# Variants of a minibinder against the aspartate carbamoyltransferase regulatory chain

Target, the aspartate carbamoyltransferase regulatory chain of Methanosphaera stadtmanae: MTKSELKVKRIKNGTVIDHITANRSLNILNMLKLPDDETAIMVAINVESSDMGRKDIIKIEGRELSQDEVDKLVLLAPQATLNIIRDYQNIRKSHLHLMDEITDVVTCSNPNCITNSNEPIQKRFAVQNKQPITLRCYYCERTMEYDDIESQF

Starting design, an 89-residue minibinder: DAADRREIRRLARRYRRAGRRLPSQAVVEELQEIRIALFNIYQRHIDKPEDDPLRVAARRLAKRVLRLLMRAIPAVKNGESRVLKAGPQ

A model of the two together, with the target as the first chain:
């Protein structure tokens, strides 16, 4: 095997999620329900990054993410960049941005919260801290951390 | 095509051997190398139909290797002392 065969080839069409916090790519794969029988993916774990020191990268052949998936990705990897590849060209690069308020993407971890009842109340959370992520429920003030958030996906 | 079919068979043997080893950083690195090689084979044939035997074989083995890697990384972190692939369930 030559060194050139060990380098990861570019995808033709699909999605590259770059600048993932090192060692967090497995959590993102779980959220995306990957691997599956139909999707070729490449994951690079704990590779060098000029911007972050170390990072993870996910390359997904033949698939673009839905808005629901992007909304969850923002919570799990707020520093990541989302690249859409078509015919080997990066046609769109989006920097993920974690807003100060999150609505409806996650549920409050307090089972007694009014938003976990049958009432049609929009779930609202303040981003109390971005790194590490901490959300505070607007209604019961329960805080949720990364593991509380990731486990819901 | 013949070279890539042979390489997939070699990578499958490496995968089976890696699965019979105790979790270690060396096993994690071996699984990563296997995945990269399979992904690159898949990409070499990307312009063929999706049901092309080489594309299917590379994708399916890569899925199995990735699933094993997803178990290996936490097992190394947690210091587990049993082999990664148990018998069939």
């Amino acid at each position: 095997m030559t060194k050139s065969e060990l380098k990861v080839k570019r995808i033709k069409n699909g999605t590259v999620i770059d600048h993932i916090t090192a060692n967090r790519s497995l959590n993102i794969l779980n959220m995306l329900k990957l691997p599956d029988d139909e999707t070729a993916i490449m994951v690079a774990i704990n590779v060098e990054s000029s911007d972050m020191g170390r990072k993870d990268i996910i390359k997904i052949e033949g698939r673009e993410l839905s808005q629901d998936e992007v909304d969850k990705l923002v919570l799990l990897a707020p520093q990541a960049t989302l690249n859409i590849i078509r015919d080997y060209q990066n046609i769109r690069k989006s920097h993920l941005h974690l807003m100060d308020e999150i609505t409806d993407v996650v549920t409050c971890s307090n089972p007694n919260c009014i938003t976990n009842s049958n009432e049609p109340i929009q779930k609202r959370f303040a981003v109390q801290n971005k790194q590490p992520i901490t959300l505070r429920c607007y209604y019961c003030e329960r805080t949720m951390e990364y593991d509380d958030i990731e486990s819901q996906f | 095509d013949a070279a890539d079919r042979r390489e997939i068979r070699r990578l499958a043997r490496r995968y089976r051997r890696a699965g019979r080893r105790l979790p270690s950083q060396a096993v994690v690195e071996e699984l990563q190398e296997i995945r990269i090689a399979l992904f690159n084979i898949y990409q070499r044939h990307i312009d063929k139909p999706e049901d092309d035997p080489l594309r299917v074989a590379a994708r399916r083995l890569a899925k199995r290797v990735l699933r094993l890697l997803m178990r290996a990384i936490p097992a190394v972190k947690n210091g587990e002392s049993r082999v990664l692939k148990a018998g069939p369930q």

The site combined a hydrophobic surface around target I41, M42 and V43 with flanking, largely charged loops. Binder helix 2 and the loop after it lay against that strand and the target's L6–K12 segment, while helix 3 covered target L26, L29 and the P35–A40 loop.

All structures and binding effects described here came from computation, not experiment. Each mutant was built on and compared with the reference, meaning the best design up to that point. All swaps were in the binder.

## 1. N40F/L69F

N40F/L69F amounted to a large downgrade in predicted binding. Binder N40 had hydrogen-bonded to the backbone of target K7 and K9, whereas L69 had only grazed target I45. The mutant could not be placed reliably. Phenylalanine cannot form those hydrogen bonds, a plausible cost, although neither swap was isolated.

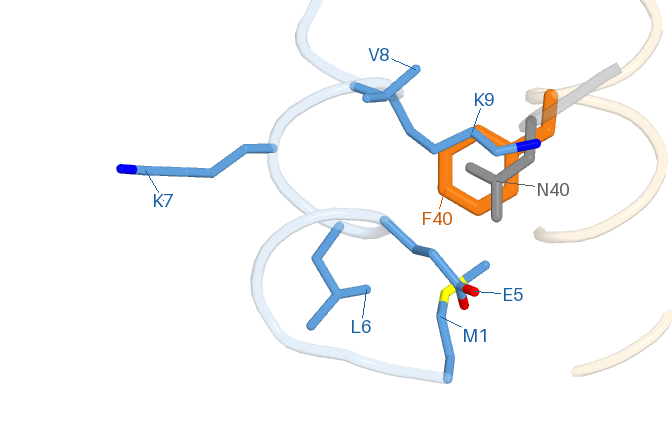
N40F near target K7, V8 and K9, with the old side chain gray, the new one orange and target residues blue. Each close-up shows one of several predicted models, with close polar atoms joined by dashes; the discussion ignores those that don't recur across predictions.

## 2. N40D/Q43N

Judged against the reference, N40D/Q43N conferred greatly diminished predicted binding. Binder Q43 had rested on target K9 and hydrogen-bonded to target E61, and no dependable complex emerged for the mutant. Aspartate lacks the donor group of N40, and asparagine may have been too short to reach E61; either could have contributed.

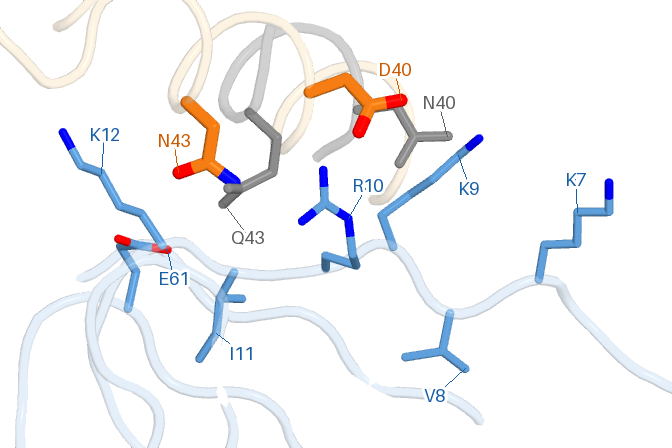
N40D/Q43N beside target K7, K9, K12 and E61.

## 3. I73T

The I73T mutant was expected to bind far more weakly than the reference. Both side chains contacted target L26, but the smaller, polar threonine probably suited that leucine less well. Elsewhere, binder R35 and I36 lost their packing against target M42, and new contacts with target K3 and I45 evidently did not compensate.

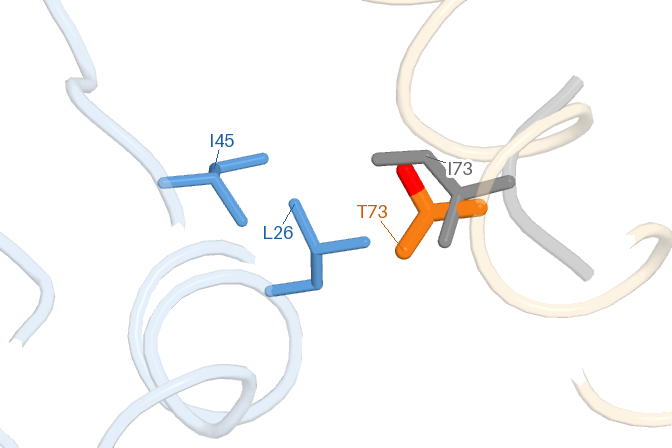
I73T with target L26 and I45.

## 4. F39E/L69F

Per the model, F39E/L69F sharply lowered affinity. Binder F39 had nestled among target V8, I11, I41 and M42, and the mutant's position was uncertain. A charge among these hydrophobic residues may have been costly, but its effect could not be separated from that of L69F.

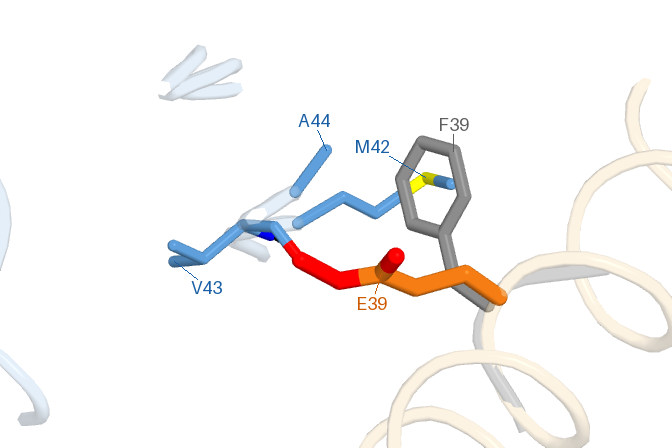
F39E with target M42, V43 and A44, the old binder overlaid on the new pose.

## 5. R35V

What R35V did to predicted binding was weaken it severely. Binder R35 had lain across target M42 and V43 and hydrogen-bonded to the V43 backbone. No reliable arrangement replaced this. Valine offers no side-chain hydrogen bond and little reach, which may have left too little contact with the strand in this background.

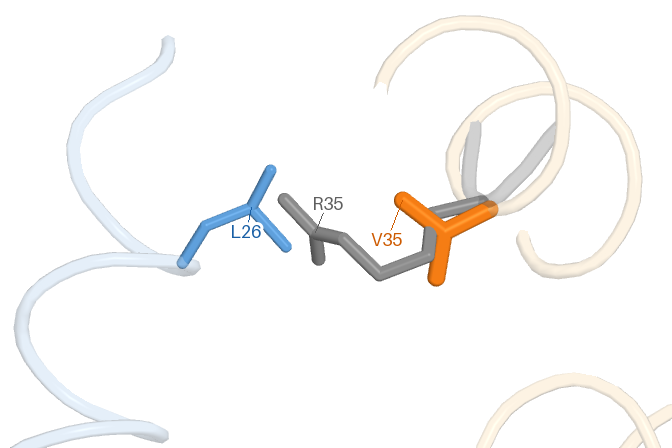
R35V with target L26, the old binder overlaid on the new pose.

## 6. Q43V/M70Q

Q43V/M70Q represented a major downgrade in modelled binding, with no well-defined docking. Valine could not keep the hydrogen bond from binder Q43 to target E61, and glutamine added polarity where binder M70 had brushed target L26, N30, L34 and P35. The share of each swap remained unknown.

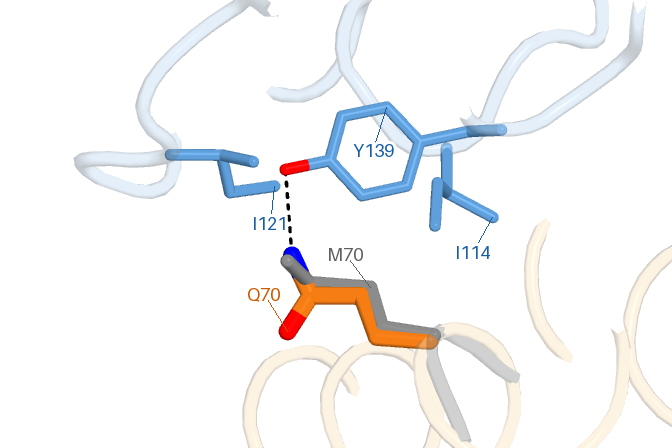
M70Q with target I114, I121 and Y139, the old binder overlaid on the new pose.

## 7. I36Y/N40Y

Relative to the reference, I36Y/N40Y conferred much poorer computed binding. Binder I36 had fitted against target L6, V8 and M42, one helical turn from the hydrogen bonds of N40. Two bulky rings may have crowded the target loop, but the mutant's geometry was too uncertain to confirm this.

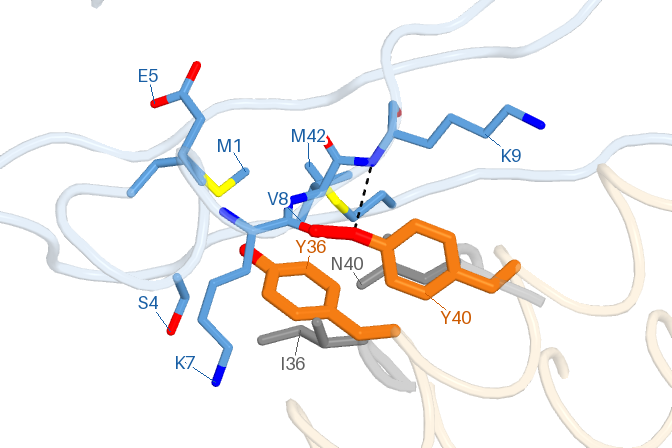
I36Y/N40Y near target K7, V8, K9 and M42.

## 8. I46A

Compared with the reference, I46A was expected to bind far more weakly. Binder I46, in the loop after helix 2, had leaned on target K12 and E61, and the mutant lacked a trustworthy placement. Charged residues have nonpolar stems, and alanine was probably too small to cover them.

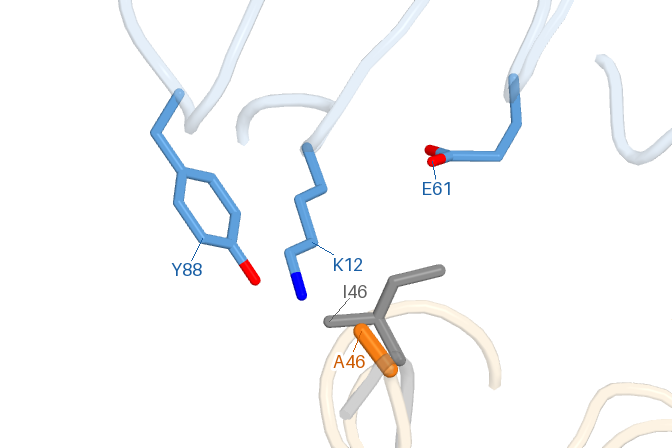
I46A with target K12, E61 and Y88.

## 9. Y42W/Q43Y

According to the model, Y42W/Q43Y greatly reduced affinity. Binder Y42 had covered target A40, while Q43 had engaged target K9 and E61. The new contacts could not be assigned with confidence. Enlarging both neighbours may have spoiled the fit, although one swap alone might have been responsible.

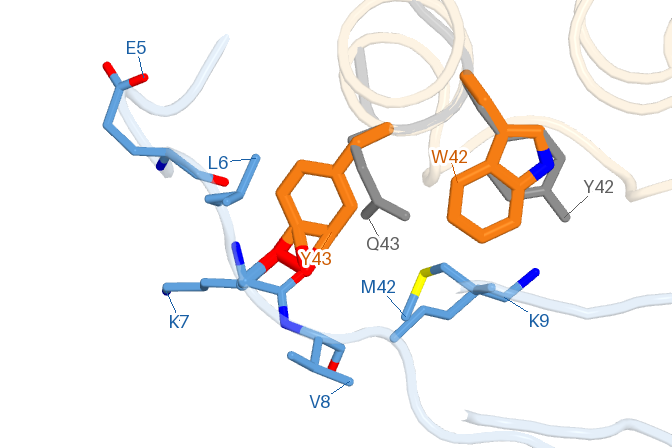
Y42W/Q43Y with target L6, V8, K9 and M42, the old binder overlaid on the new pose.

## 10. N40D

The effect of N40D alone was to weaken predicted binding drastically. D40 lost the hydrogen bonds to the backbone of target K7 and K9 and scarcely reached K9, while binder I36 and F39 came away from target V8. Since aspartate and asparagine are similar in size, the added charge or missing amide donor was the likely cause. This swap could by itself have accounted for mutant 2.

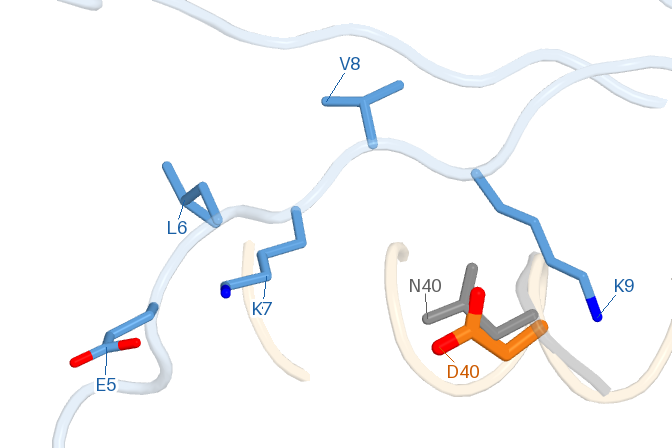
N40D beside target K7, V8 and K9.

## 11. I36V

I36V was a roughly neutral swap for predicted binding. Valine retained the contacts with target L6, V8 and M42, suggesting that a slightly smaller branched side chain sufficed. Some surrounding contacts were lost, while binder I73 gained one with target I45. The swap was not kept.

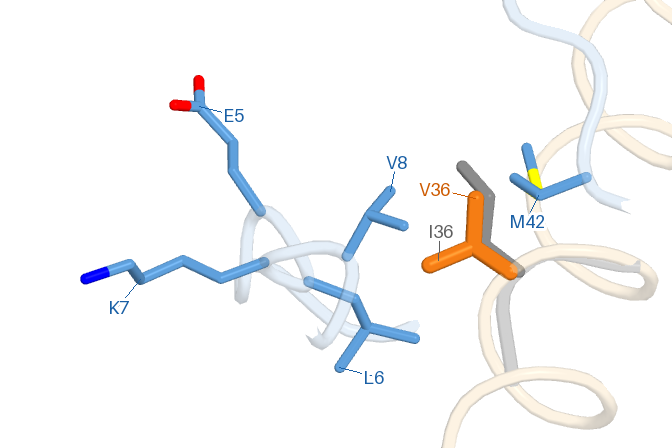
I36V with target L6, V8 and M42.

## 12. L66M

Judged against the reference, still the starting design, L66M conferred diminished predicted binding. Binder L66 had sat among target L29, P35 and I41; methionine kept P35 and reached V43 but gave up the other two. Binder R67 also lost its hydrogen bond to the P35 backbone. Branched leucine probably filled this patch better than a flexible, linear chain.

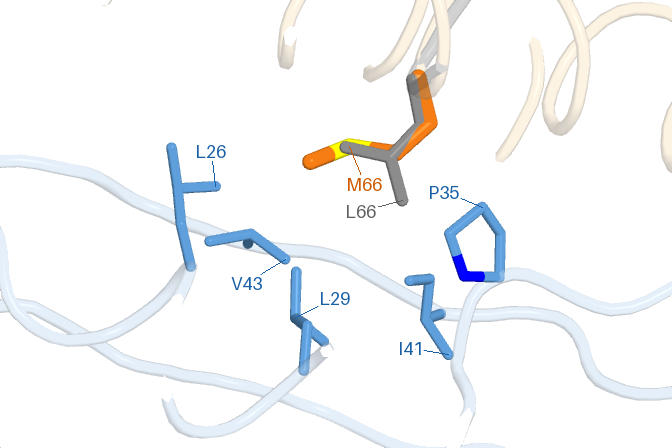
L66M among target L29, P35, I41 and V43.

## 13. A37W

The A37W mutant was expected to bind more tightly than the reference. Binder A37 had made no persistent contact, whereas tryptophan reached target M1, E5 and L6. The large ring presumably buried more of the target's N-terminal segment without displacing existing contacts. This mutant became the reference.

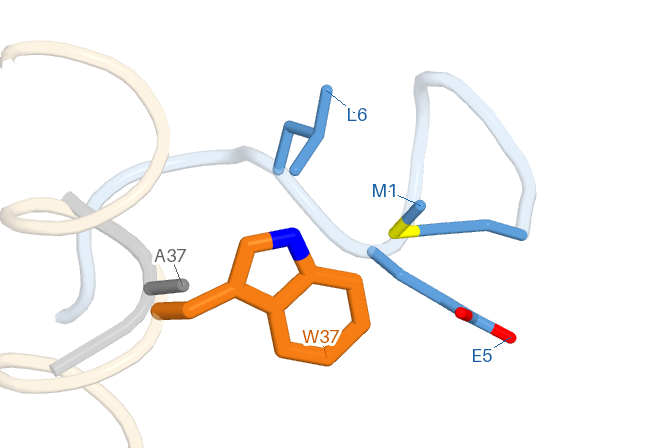
A37W with target M1, E5 and L6.

## 14. K63T

Per the model, K63T probably boosted affinity slightly. Binder K63 had contacted target P35, D36 and D37, forming a salt bridge with D37; threonine touched only P35. However, binder R67 took over the salt bridge, and M70 settled onto target L29 and P35. The shorter side chain may have given these neighbours room. K63T was carried forward with A37W.

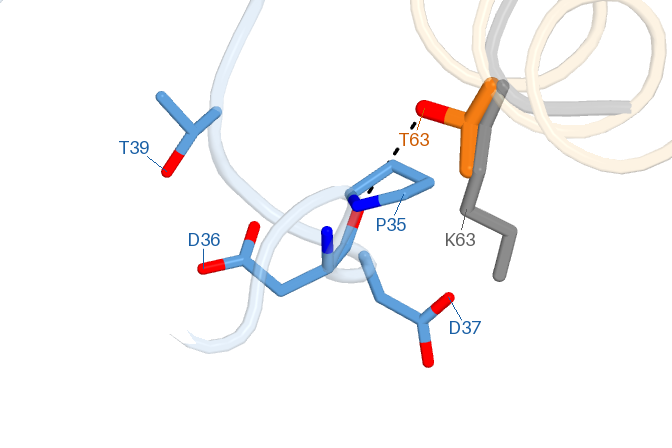
K63T beside target P35, D36, D37 and T39.

## 15. E29D/E33A

What E29D/E33A did to computed binding was weaken it slightly. In the reference, binder E29 formed a salt bridge with target K3, which the shorter aspartate apparently could not reach. Position 33 only skimmed target L6 before and after. The R67 bridge to target D37 and the I73 contact with target L26 also disappeared, so the cause was not isolated. Neither swap was kept.

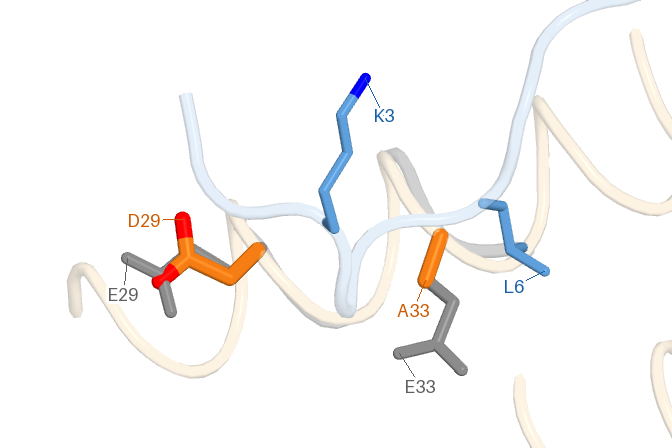
E29D/E33A with target K3 and L6.

## 16. R35I/F39D

R35I/F39D amounted to an upgrade in predicted binding. Binder I35 stayed against target M42 without arginine's hydrogen bond to target V43. D39 also kept M42, and exchanged phenylalanine's contacts with target V8, I11 and I41 for a salt bridge with target K59. Binder L66 gained target V43, although I36 lost some packing and N40 lost its bond to target K7.

The new charge pair may have outweighed these losses, but neither swap was tested alone. The contrast with R35V and F39E/L69F suggested that exact side-chain size or the accompanying swaps mattered. Both swaps entered the reference.

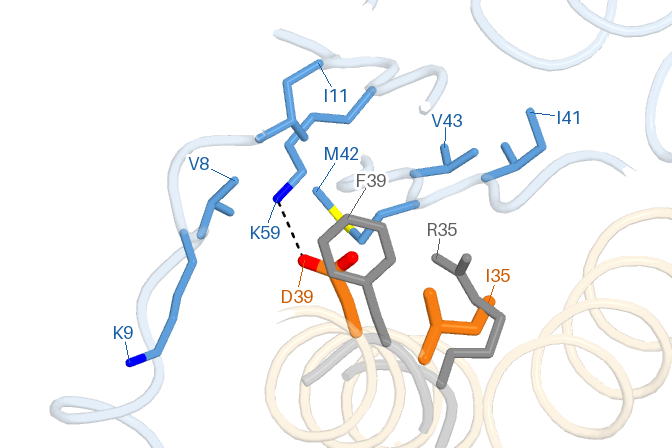
R35I/F39D with target V8, I11, I41, M42, V43 and K59.

## 17. M70G

Against the updated reference, M70G conferred greatly diminished predicted binding. Binder M70 had by then come to cover target L26, L29 and P35, and the mutant found no convincing position. Glycine removed that hydrophobic side chain and may also have destabilized helix 3. The swap was discarded.

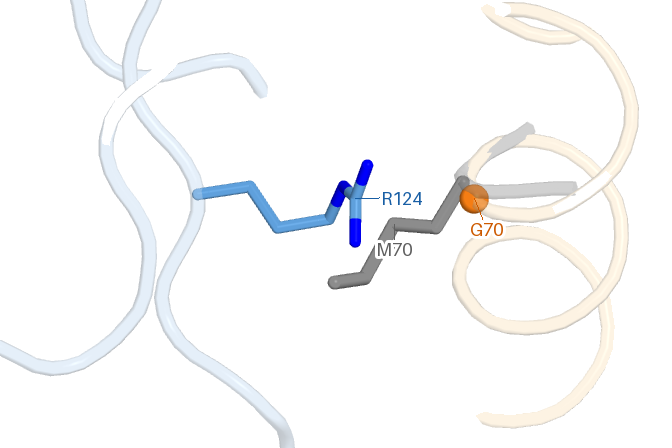
M70G with target R124, the old binder overlaid on the new pose.

## The best design and what the target favored

Mutant 16, carrying R35I/A37W/F39D/K63T, was the best overall, with a confidently modelled interface and far better predicted binding than the start.

Final sequence: DAADRREIRRLARRYRRAGRRLPSQAVVEELQEIIIWLDNIYQRHIDKPEDDPLRVAARRLATRVLRLLMRAIPAVKNGESRVLKAGPQ

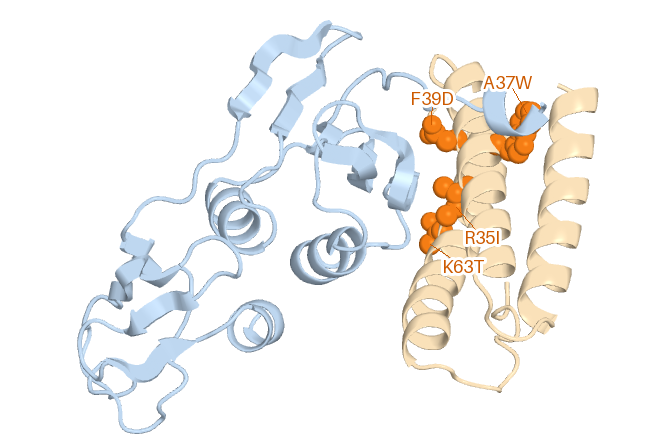
The final complex, with the target pale blue, the binder pale orange and the side chains that differ from the start as orange spheres.

On binder helix 2, the predictions favored tryptophan at 37 and a branched hydrophobic residue at 36, both against target L6. They also favored I35 and D39 as a pair over target M42, with the aspartate meeting target K59. The preferred polar contacts were a neutral asparagine at 40 beside target K9 and glutamine at 43 bonded to target E61, though Q43 was never varied alone. In the following loop, I46 supplied nonpolar bulk against target K12 and E61, next to an unvaried salt bridge from binder D47 to K12.

On helix 3, the predictions favored a hydrophobic ridge of L66, M70 and I73 over target L26, L29, P35 and I41, with a slight preference for threonine at 63 while R67 paired with target D37. They disfavored a marked loss of bulk at 46 or 70, threonine at 73, methionine at 66, aspartate at 40 and valine alone at 35. Added aromatic bulk helped at 37, where there had been no lasting contact, whereas every double swap that introduced it at established contacts was predicted to bind far more weakly.